Scientist: The target is diphthamide biosynthesis protein 3 from Brassica, and the binder is an 89-residue minibinder.

Target sequence: MSYDDVEIEDMEWNEEIQAYTYPCPCGDLFQITKEDLRLGEEIANCPSCSLYITVIYNMEDFQNDTKKNNESKSRQAVAVA

Starting binder: NDNDKDEKYEKIIRKFVKFVKFAFIMVEKAVSELGGGGEDADELLKYLKKKAAEKALNTFVKWQKIDLDNEDDRRLYEILKYIVEELLR

The two are predicted to dock like this:
């Protein structure tokens, strides 16, 4: 069941589970990983109940940083070698 | 500035109201699934709603980093408490 639409800027990053989180009325946290966001997923589920939120974000923000890092590492490796 | 803070607080209040209303719906469903009505079910419902509202306040204090030593955040907290009282009626 859809609970709310939530901007990614209002979610909190959790290092331990590597996911963005948001409070659920059931007492748990809605969760969505960075990898899910990179793949275009917008649904953050609650692990304890059937509620979910739709995460509002710009998918490009999660693609460009990953691609830039990979290309830089590849160029550096070639230059060193 | 004062306009940015007012917008932030209005958003927190809106999100808090929705949070508490959904928490109450979940409590109501849980009590209803235990079956029956009557005086015992009504007392349990009141107790669980009060506990859910207290938990909602604590959640939002933590999540929104509400500082009770800050005068504006203290006023926000009192508004959230008033909302809880109204929703429990």
């Amino acid at each position: 069941m859809s609970y709310d639409d939530v901007e990614i800027e209002d979610m909190e990053w959790n290092e331990e589970i590597q996911a963005y989180t948001y409070p659920c009325p059931c007492g748990d946290l809605f969760q969505i990983t960075k990898e899910d966001l990179r793949l275009g997923e917008e649904i953050a589920n609650c692990p304890s109940c059937s509620l979910y939120i739709t995460v509002i974000y710009n998918m490009e923000d999660f693609q460009n940083d990953t691609k830039k890092n990979n290309e830089s590492k590849s160029r550096q490796a070639v230059a060193v070698a | 500035n004062d306009n940015d803070k007012d917008e932030k607080y209005e958003k927190i209040i809106r999100k808090f109201v929705k949070f508490v209303k959904f928490a109450f719906i979940m409590v109501e469903k849980a009590v209803s699934e235990l079956g029956g009505g009557g005086e015992d079910a009504d007392e349990l419902l009141k107790y669980l709603k009060k506990k859910a509202a207290e938990k909602a306040l604590n959640t939002f204090v933590k999540w929104q980093k509400i500082d009770l030593d800050n005068e504006d955040d203290r006023r926000l907290y009192e508004i959230l408490k008033y909302i809880v009282e109204e929703l429990l009626r």

Where do they meet?

Colleague: Mainly on target strands and loops: Tyr3, an acidic stretch from Asp4 to Glu12, the segment from Thr21 to Leu29, and Leu51. The binder uses its first helix, from Lys11 to Met26, and its second, around Thr59 and Trp63. All structures and outcomes here are model predictions, untested by experiment. Each binder mutant is compared with the parent, the best design so far.

Scientist: In the first helix, Phe19 touches target Tyr3 and Pro23 to Pro25, Phe22 meets Met1, Tyr3, Pro25 and Leu51, and Ala23 grazes Pro25. Is p.Phe19Ile + p.Phe22Leu + p.Ala23Leu a help or a hindrance?

Colleague: A large predicted hindrance. The binder shifts, Ile19 and Leu22 meet target Tyr22, and Leu23 takes over Cys24 and Pro25. The reshaped surface probably no longer fits the original position.

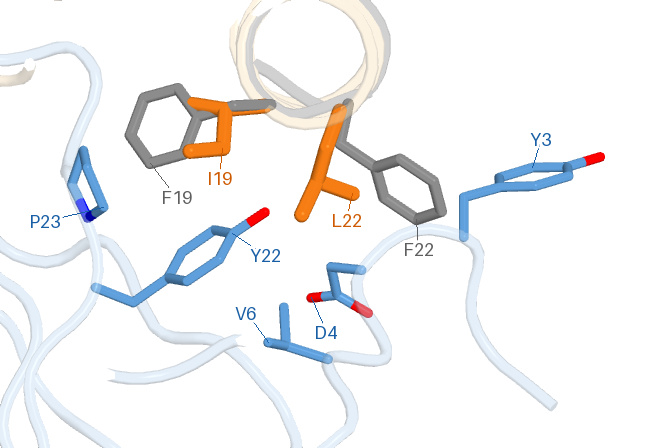
Binder p.Phe19Ile and p.Phe22Leu near target Tyr3, Tyr22 and Pro23, old binder overlaid on the new pose, with old side chains gray, new ones orange and target residues blue. In every panel, a dashed line is a polar contact in that particular model; the discussion ignores those that don't recur across predictions.

Scientist: Binder Lys11 and Lys15 form salt bridges with target Asp10 and Asp4, respectively. Does p.Lys11Arg + p.Lys15Glu bind more tightly?

Colleague: No, predicted binding is weaker. Both bridges disappear, and glutamate plausibly suits this acidic stretch poorly.

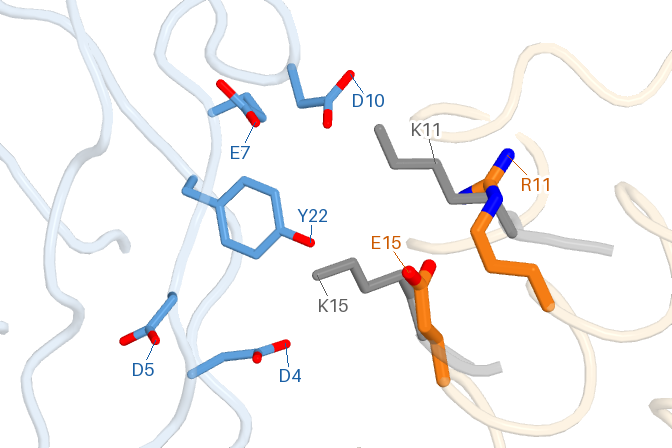
Binder p.Lys11Arg and p.Lys15Glu near target Asp4, Glu7 and Asp10.

Scientist: What is the impact of p.Lys15Leu + p.Phe19Trp, replacing the partners of target Asp4 and of Pro23 to Pro25?

Colleague: Strongly negative, the model says. Trp19 hydrogen-bonds to the target's Cys24 backbone, but the binder moves and its Lys18 releases Tyr3. Lost charge, added bulk or both could be responsible.

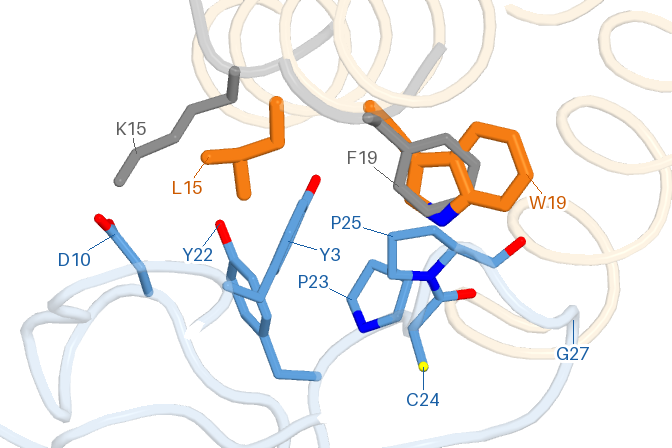
Binder p.Lys15Leu and p.Phe19Trp near target Tyr22, Cys24 and Pro25.

Scientist: Ala56, in the second helix, has no steady target contact. What does p.Ala56Gln do?

Colleague: It greatly weakens predicted binding, although Gln56 hydrogen-bonds to the target's Pro25 backbone. The contacts don't explain this; perhaps space is tight.

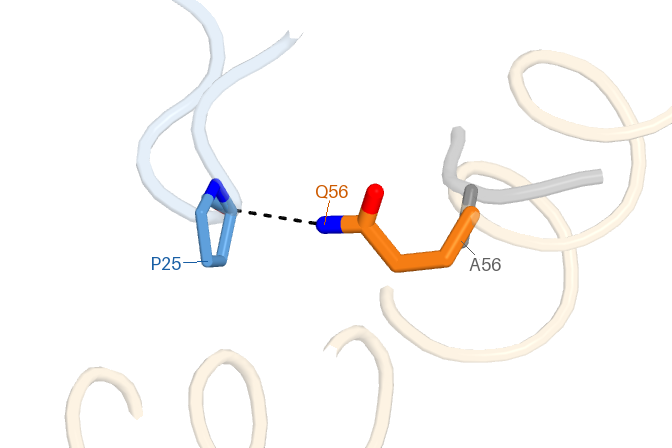
Binder p.Ala56Gln beside target Pro25.

Scientist: Ser32, in the first helix, also lacks a steady contact. With p.Ser32Ala, does the binder hold on differently?

Colleague: Not really, as modelled. Alanine stays clear of the target too, and the parent is unchanged.

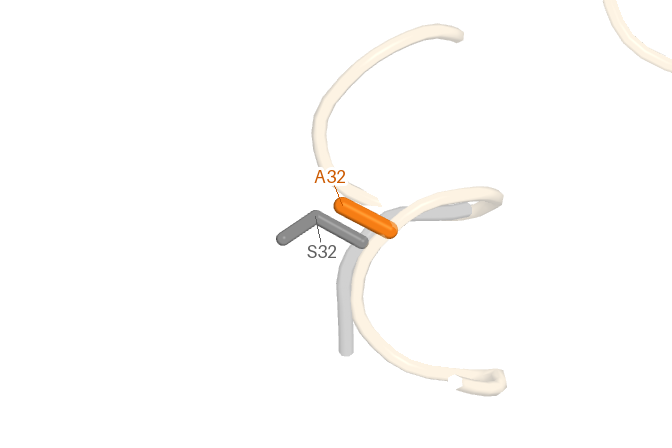
Binder p.Ser32Ala, with no target residue close enough to draw.

Scientist: Like Phe19 and Ala23, binder Met26 touches target Pro25, and it also reaches Cys26 and Leu51. Does p.Phe19Ile + p.Ala23Trp + p.Met26Phe make a better or worse binder?

Colleague: A far worse one, by prediction. Trp23 lies against target Pro25, Ile19 keeps only Pro23, and Phe26 loses contact. The new rings may force the accompanying shift, which breaks salt bridges to target Asp4 and Asp10.

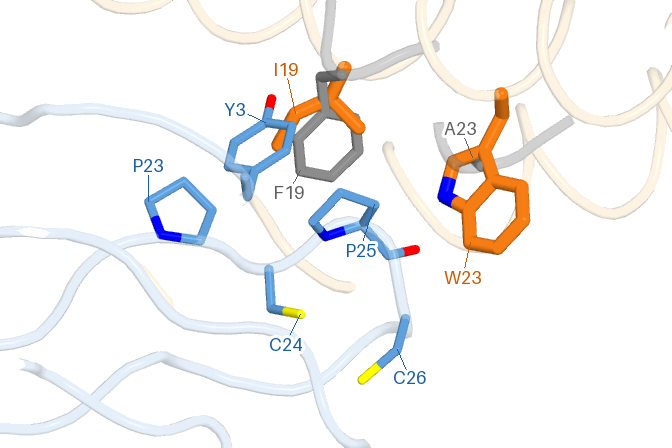
Binder p.Phe19Ile and p.Ala23Trp near target Pro23, Cys24 and Pro25.

Scientist: Binder Lys18 lies against target Tyr3 and Asp4, hydrogen-bonding to the former's backbone and pairing with the latter's charge. Your verdict on p.Lys18His?

Colleague: A predicted hindrance. Histidine keeps the packing and hydrogen bond but loses the salt bridge, probably because it is shorter and mostly uncharged.

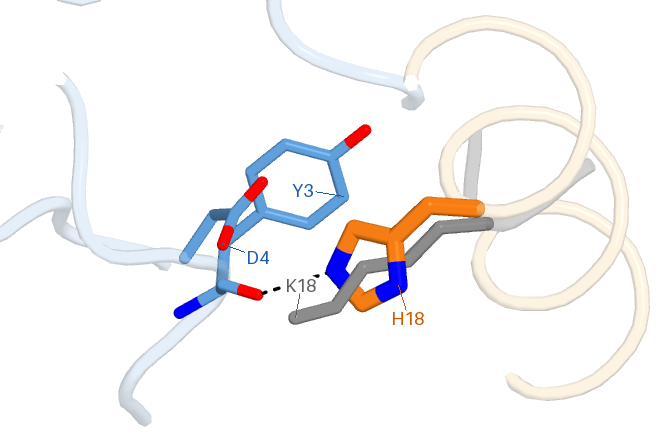
Binder p.Lys18His beside target Tyr3 and Asp4.

Scientist: Binder Trp63 spans target Glu12, Thr21 to Pro23, and Leu29, while Phe22 covers the Tyr3 and Leu51 side. Does p.Phe22Ile + p.Trp63Val bind more tightly?

Colleague: No, computed binding is weaker. Ile22 retains target Tyr3 and Pro25, while Val63 reaches only Pro23. I suspect the missing tryptophan ring, though the mutations come together.

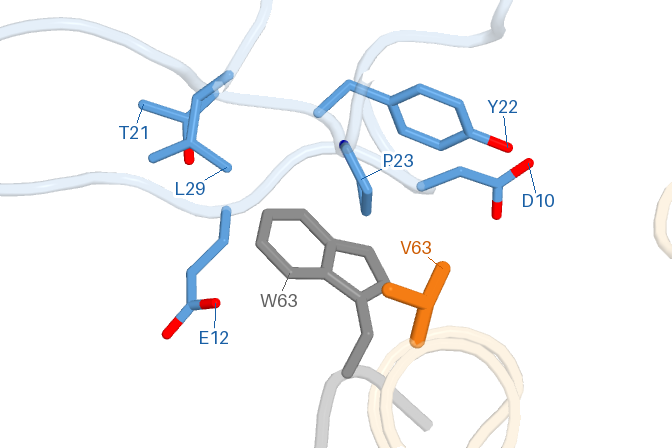
Binder p.Trp63Val near target Glu12, Tyr22, Pro23 and Leu29.

Scientist: Binder Lys15 pairs with target Asp4. How would you describe the impact of p.Lys15Arg?

Colleague: Positive in the predictions, so this becomes the parent. Arg15 bridges to target Glu7 and Asp10 instead. Its broad charged tip likely suits neighbouring carboxylates.

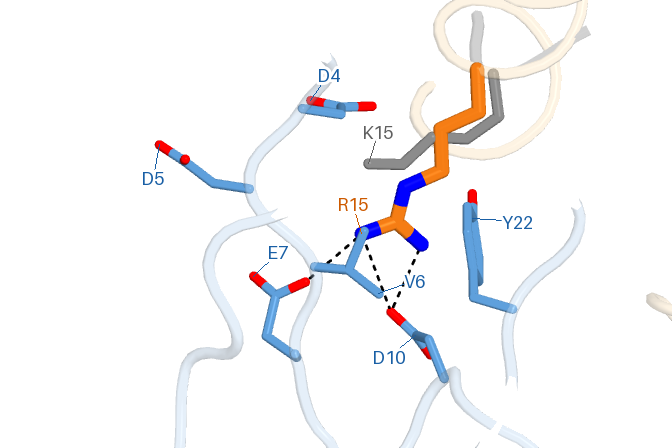
Binder p.Lys15Arg near target Asp4, Glu7 and Asp10.

Scientist: What does p.Arg15Met + p.Lys18Ala do, replacing that arginine and the lysine holding target Tyr3 and Asp4?

Colleague: It weakens modelled binding. Met15 settles against target Tyr22, Ala18 makes no steady contact, and the binder shifts. The charges probably helped anchor it.

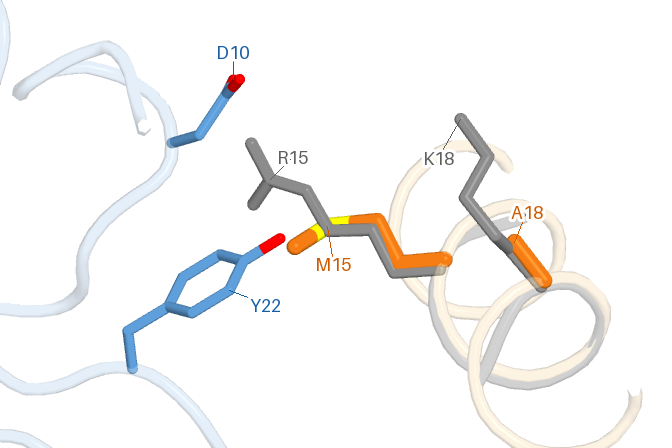
Binder p.Arg15Met and p.Lys18Ala near target Asp10 and Tyr22, old binder overlaid on the new pose.

Scientist: Binder Ala23 only brushes target Pro25, and Lys55, in the second helix, brushes Gly27. Does p.Ala23Ser + p.Lys55Arg change the hold?

Colleague: Yes, it is predicted to hold better, and both mutations enter the parent. Each new side chain hydrogen-bonds to the target's Pro25 backbone. Donors seem to suit that loop's carbonyl, though I can't divide the credit.

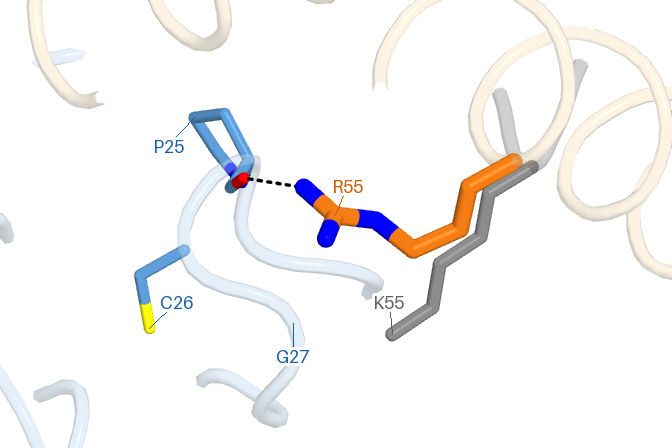
Binder p.Lys55Arg near target Pro25, Cys26 and Gly27.

Scientist: Binder Phe19 covers target Pro23 to Pro25, and Trp63 now bonds to the Asp10 backbone while covering Glu12 and Thr21 to Pro23. Is p.Phe19Met + p.Trp63His better or worse?

Colleague: Worse, as computed. His63 keeps the hydrogen bond and meets target Met11 but loses Glu12 and Thr21, while Met19 loses Cys24. Smaller side chains probably cover this surface less well.

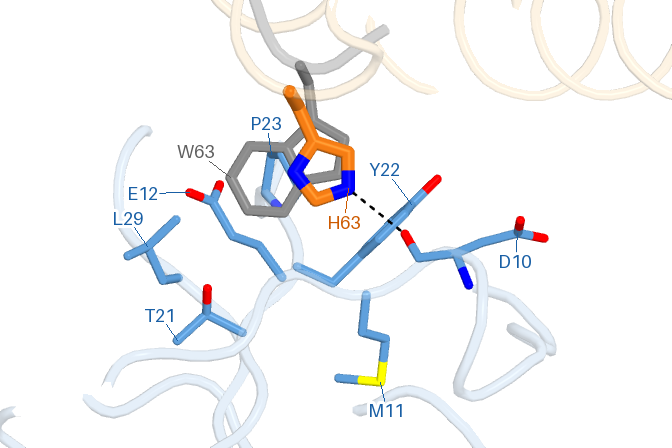
Binder p.Trp63His near target Asp10, Met11, Tyr22 and Pro23.

Scientist: And p.Phe19Met alone, over that same proline segment: help or hindrance?

Colleague: A predicted hindrance. Methionine keeps the same neighbours, but salt bridges to target Asp4 and Glu7 are lost elsewhere. A flat, rigid ring may seat the helix better than a flexible chain.

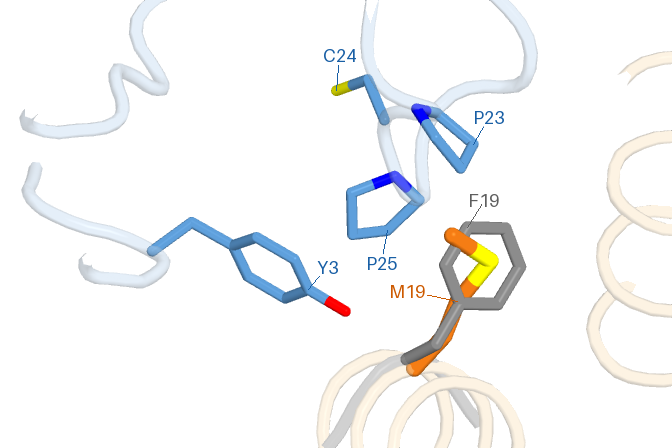
Binder p.Phe19Met near target Tyr3, Pro23, Cys24 and Pro25.

Scientist: Binder Phe22 still touches target Met1, Tyr3, Pro25 and Leu51. Does p.Phe22Ser bind more tightly?

Colleague: No, predicted binding is essentially unchanged, and the parent stays. Serine keeps only target Pro25, so this ring apparently contributes less than its contacts suggest.

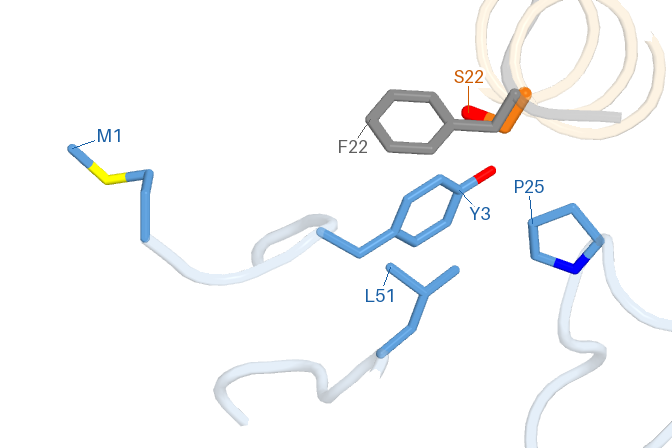
Binder p.Phe22Ser near target Met1, Tyr3, Pro25 and Leu51.

Scientist: In this parent, Arg14 pairs with target Asp4, Phe19 covers the prolines, and Arg55 bonds to Pro25. What is the impact of p.Arg14Lys + p.Phe19Ile + p.Arg55Asn?

Colleague: Negative, according to the model. Lys14 loses contact, Ile19 loses target Cys24, and neither Asn55 nor binder Ser23 bonds to Pro25. Shorter reach may explain it, but no mutation is isolated.

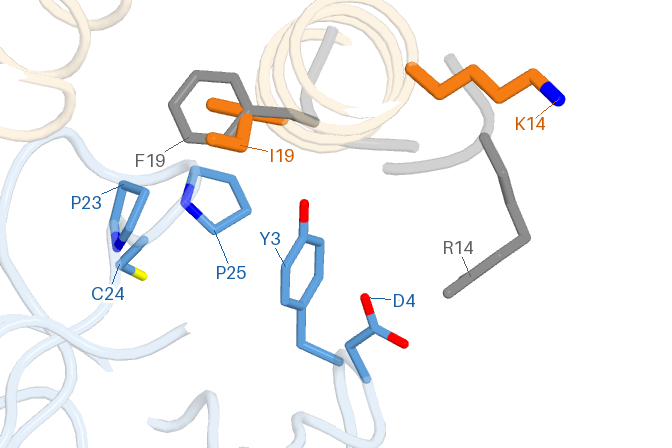
Binder p.Arg14Lys and p.Phe19Ile near target Asp4, Pro23 and Pro25.

Scientist: What does p.Arg14Phe + p.Ser23Gln + p.Arg55Trp do, replacing that partner of target Asp4 and both donors to Pro25?

Colleague: It sharply weakens predicted binding. Gln23 preserves its hydrogen bond, but Phe14 has no steady partner and Trp55 only skims target Pro25. The rings likely substitute poorly for arginine's polar contacts.

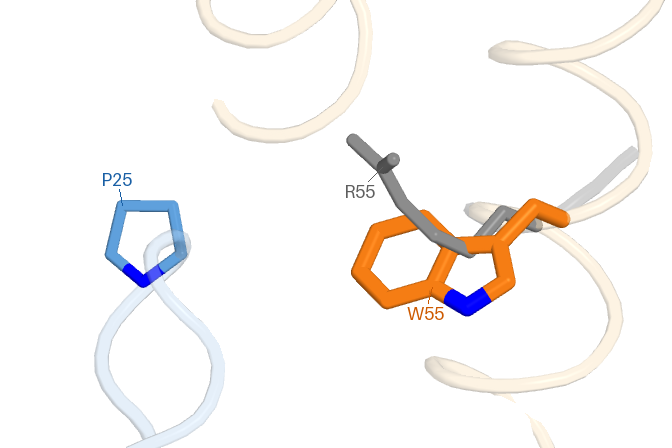
Binder p.Arg55Trp beside target Pro25, old binder overlaid on the new pose.

Scientist: Binder Lys18 holds target Tyr3 and Asp4, and Arg55 holds Pro25. With p.Lys18Trp + p.Arg55Ile, is the grip different?

Colleague: Yes, the predicted grip is far poorer. The model cannot place the binder reliably, so new contacts are uncertain. Removing polar anchors from both helices is a plausible cause.

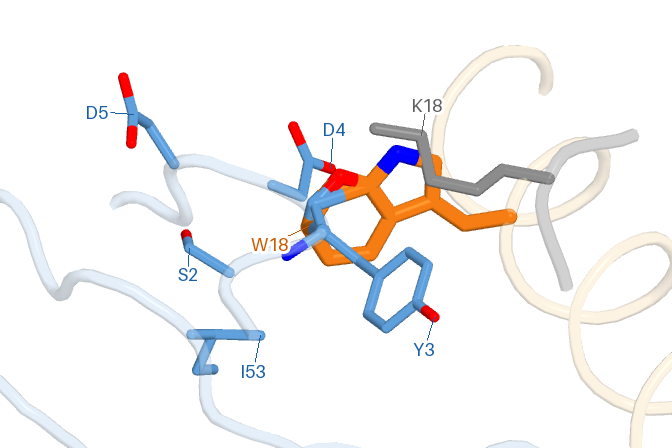
Binder p.Lys18Trp near target Tyr3, Asp4 and Asp5.

Scientist: Binder Lys11 now bridges target Glu7 and Asp10. Does p.Lys11Tyr make a better or worse binder?

Colleague: Much worse, by prediction. Tyrosine packs against and hydrogen-bonds to target Asp10, but Glu7 loses its bridges to binder positions 11 and 15. A neutral hydroxyl apparently cannot replace the charge.

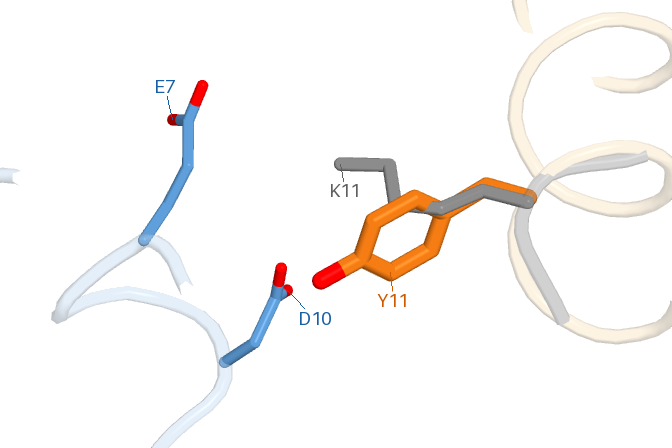
Binder p.Lys11Tyr beside target Glu7 and Asp10.

Scientist: Binder Arg15 pairs with target Glu7 and Asp10, Phe22 lies by Tyr3 and Pro25, and Gln64, in the second helix, has no steady contact. Your verdict on p.Arg15Lys + p.Phe22Val + p.Gln64Tyr?

Colleague: A predicted help, and all are carried forward. Lys15 pairs with target Asp4, which binder Arg14 releases, and bonds to the Asp5 backbone. Val22 keeps Tyr3 and Pro25, while Tyr64 packs against Asp10 and hydrogen-bonds to Tyr22. That added contact may matter, but the gain belongs to the combination.

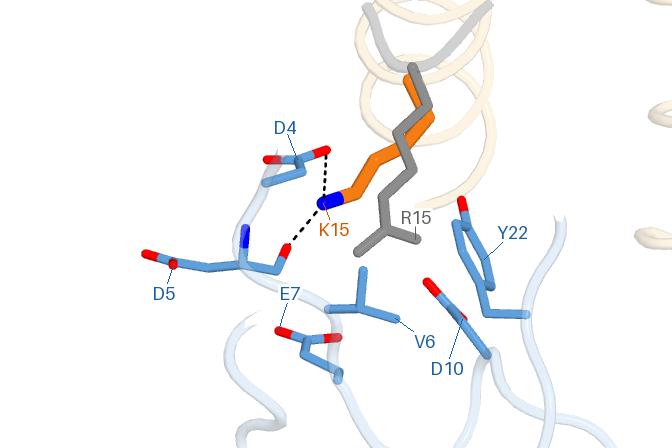
Binder p.Arg15Lys near target Asp4, Asp5, Glu7 and Asp10.

Scientist: Which design is best overall?

Colleague: That one, with a confidently modelled interface and far better predicted binding than the start. Position 15 is back to lysine, leaving p.Phe22Val + p.Ala23Ser + p.Lys55Arg + p.Gln64Tyr.

Final binder: NDNDKDEKYEKIIRKFVKFVKVSFIMVEKAVSELGGGGEDADELLKYLKKKAAERALNTFVKWYKIDLDNEDDRRLYEILKYIVEELLR

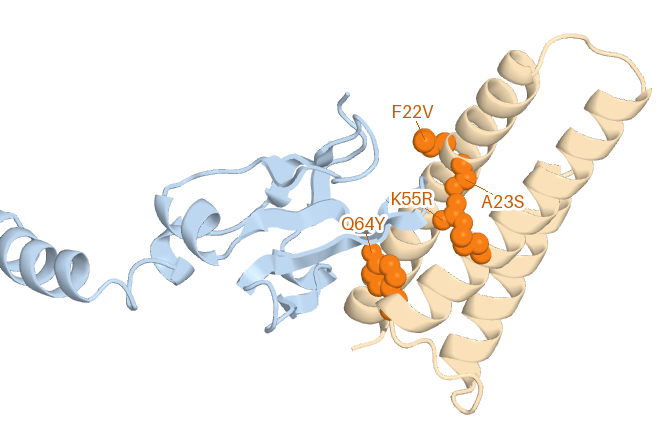
The final complex, target pale blue and binder pale orange, with side chains that differ from the start as orange spheres.

Scientist: So what does this target want from a binder?

Colleague: The predictions favor positive charge facing target Asp4, Glu7 and Asp10: lysine at binder positions 11 and 18, and lysine or arginine at 15. They favor Phe19 over the target's proline segment and Trp63 across its neighbouring strands, with Met26 and Thr59 packing alongside. Ser23 and Arg55 together supply hydrogen bonds to the target's Pro25 backbone, and the best combination adds Tyr64 beside target Asp10 and Tyr22. Binder position 22 can be small.

They disfavor neutral or acidic replacements for those charged residues, exchanging Phe19, shrinking Trp63, and putting glutamine at 56. Combinations with large side chains at 23 also fare badly in the model. A new hydrogen bond alone is no assurance of better predicted binding, especially when it costs a salt bridge or moves the binder.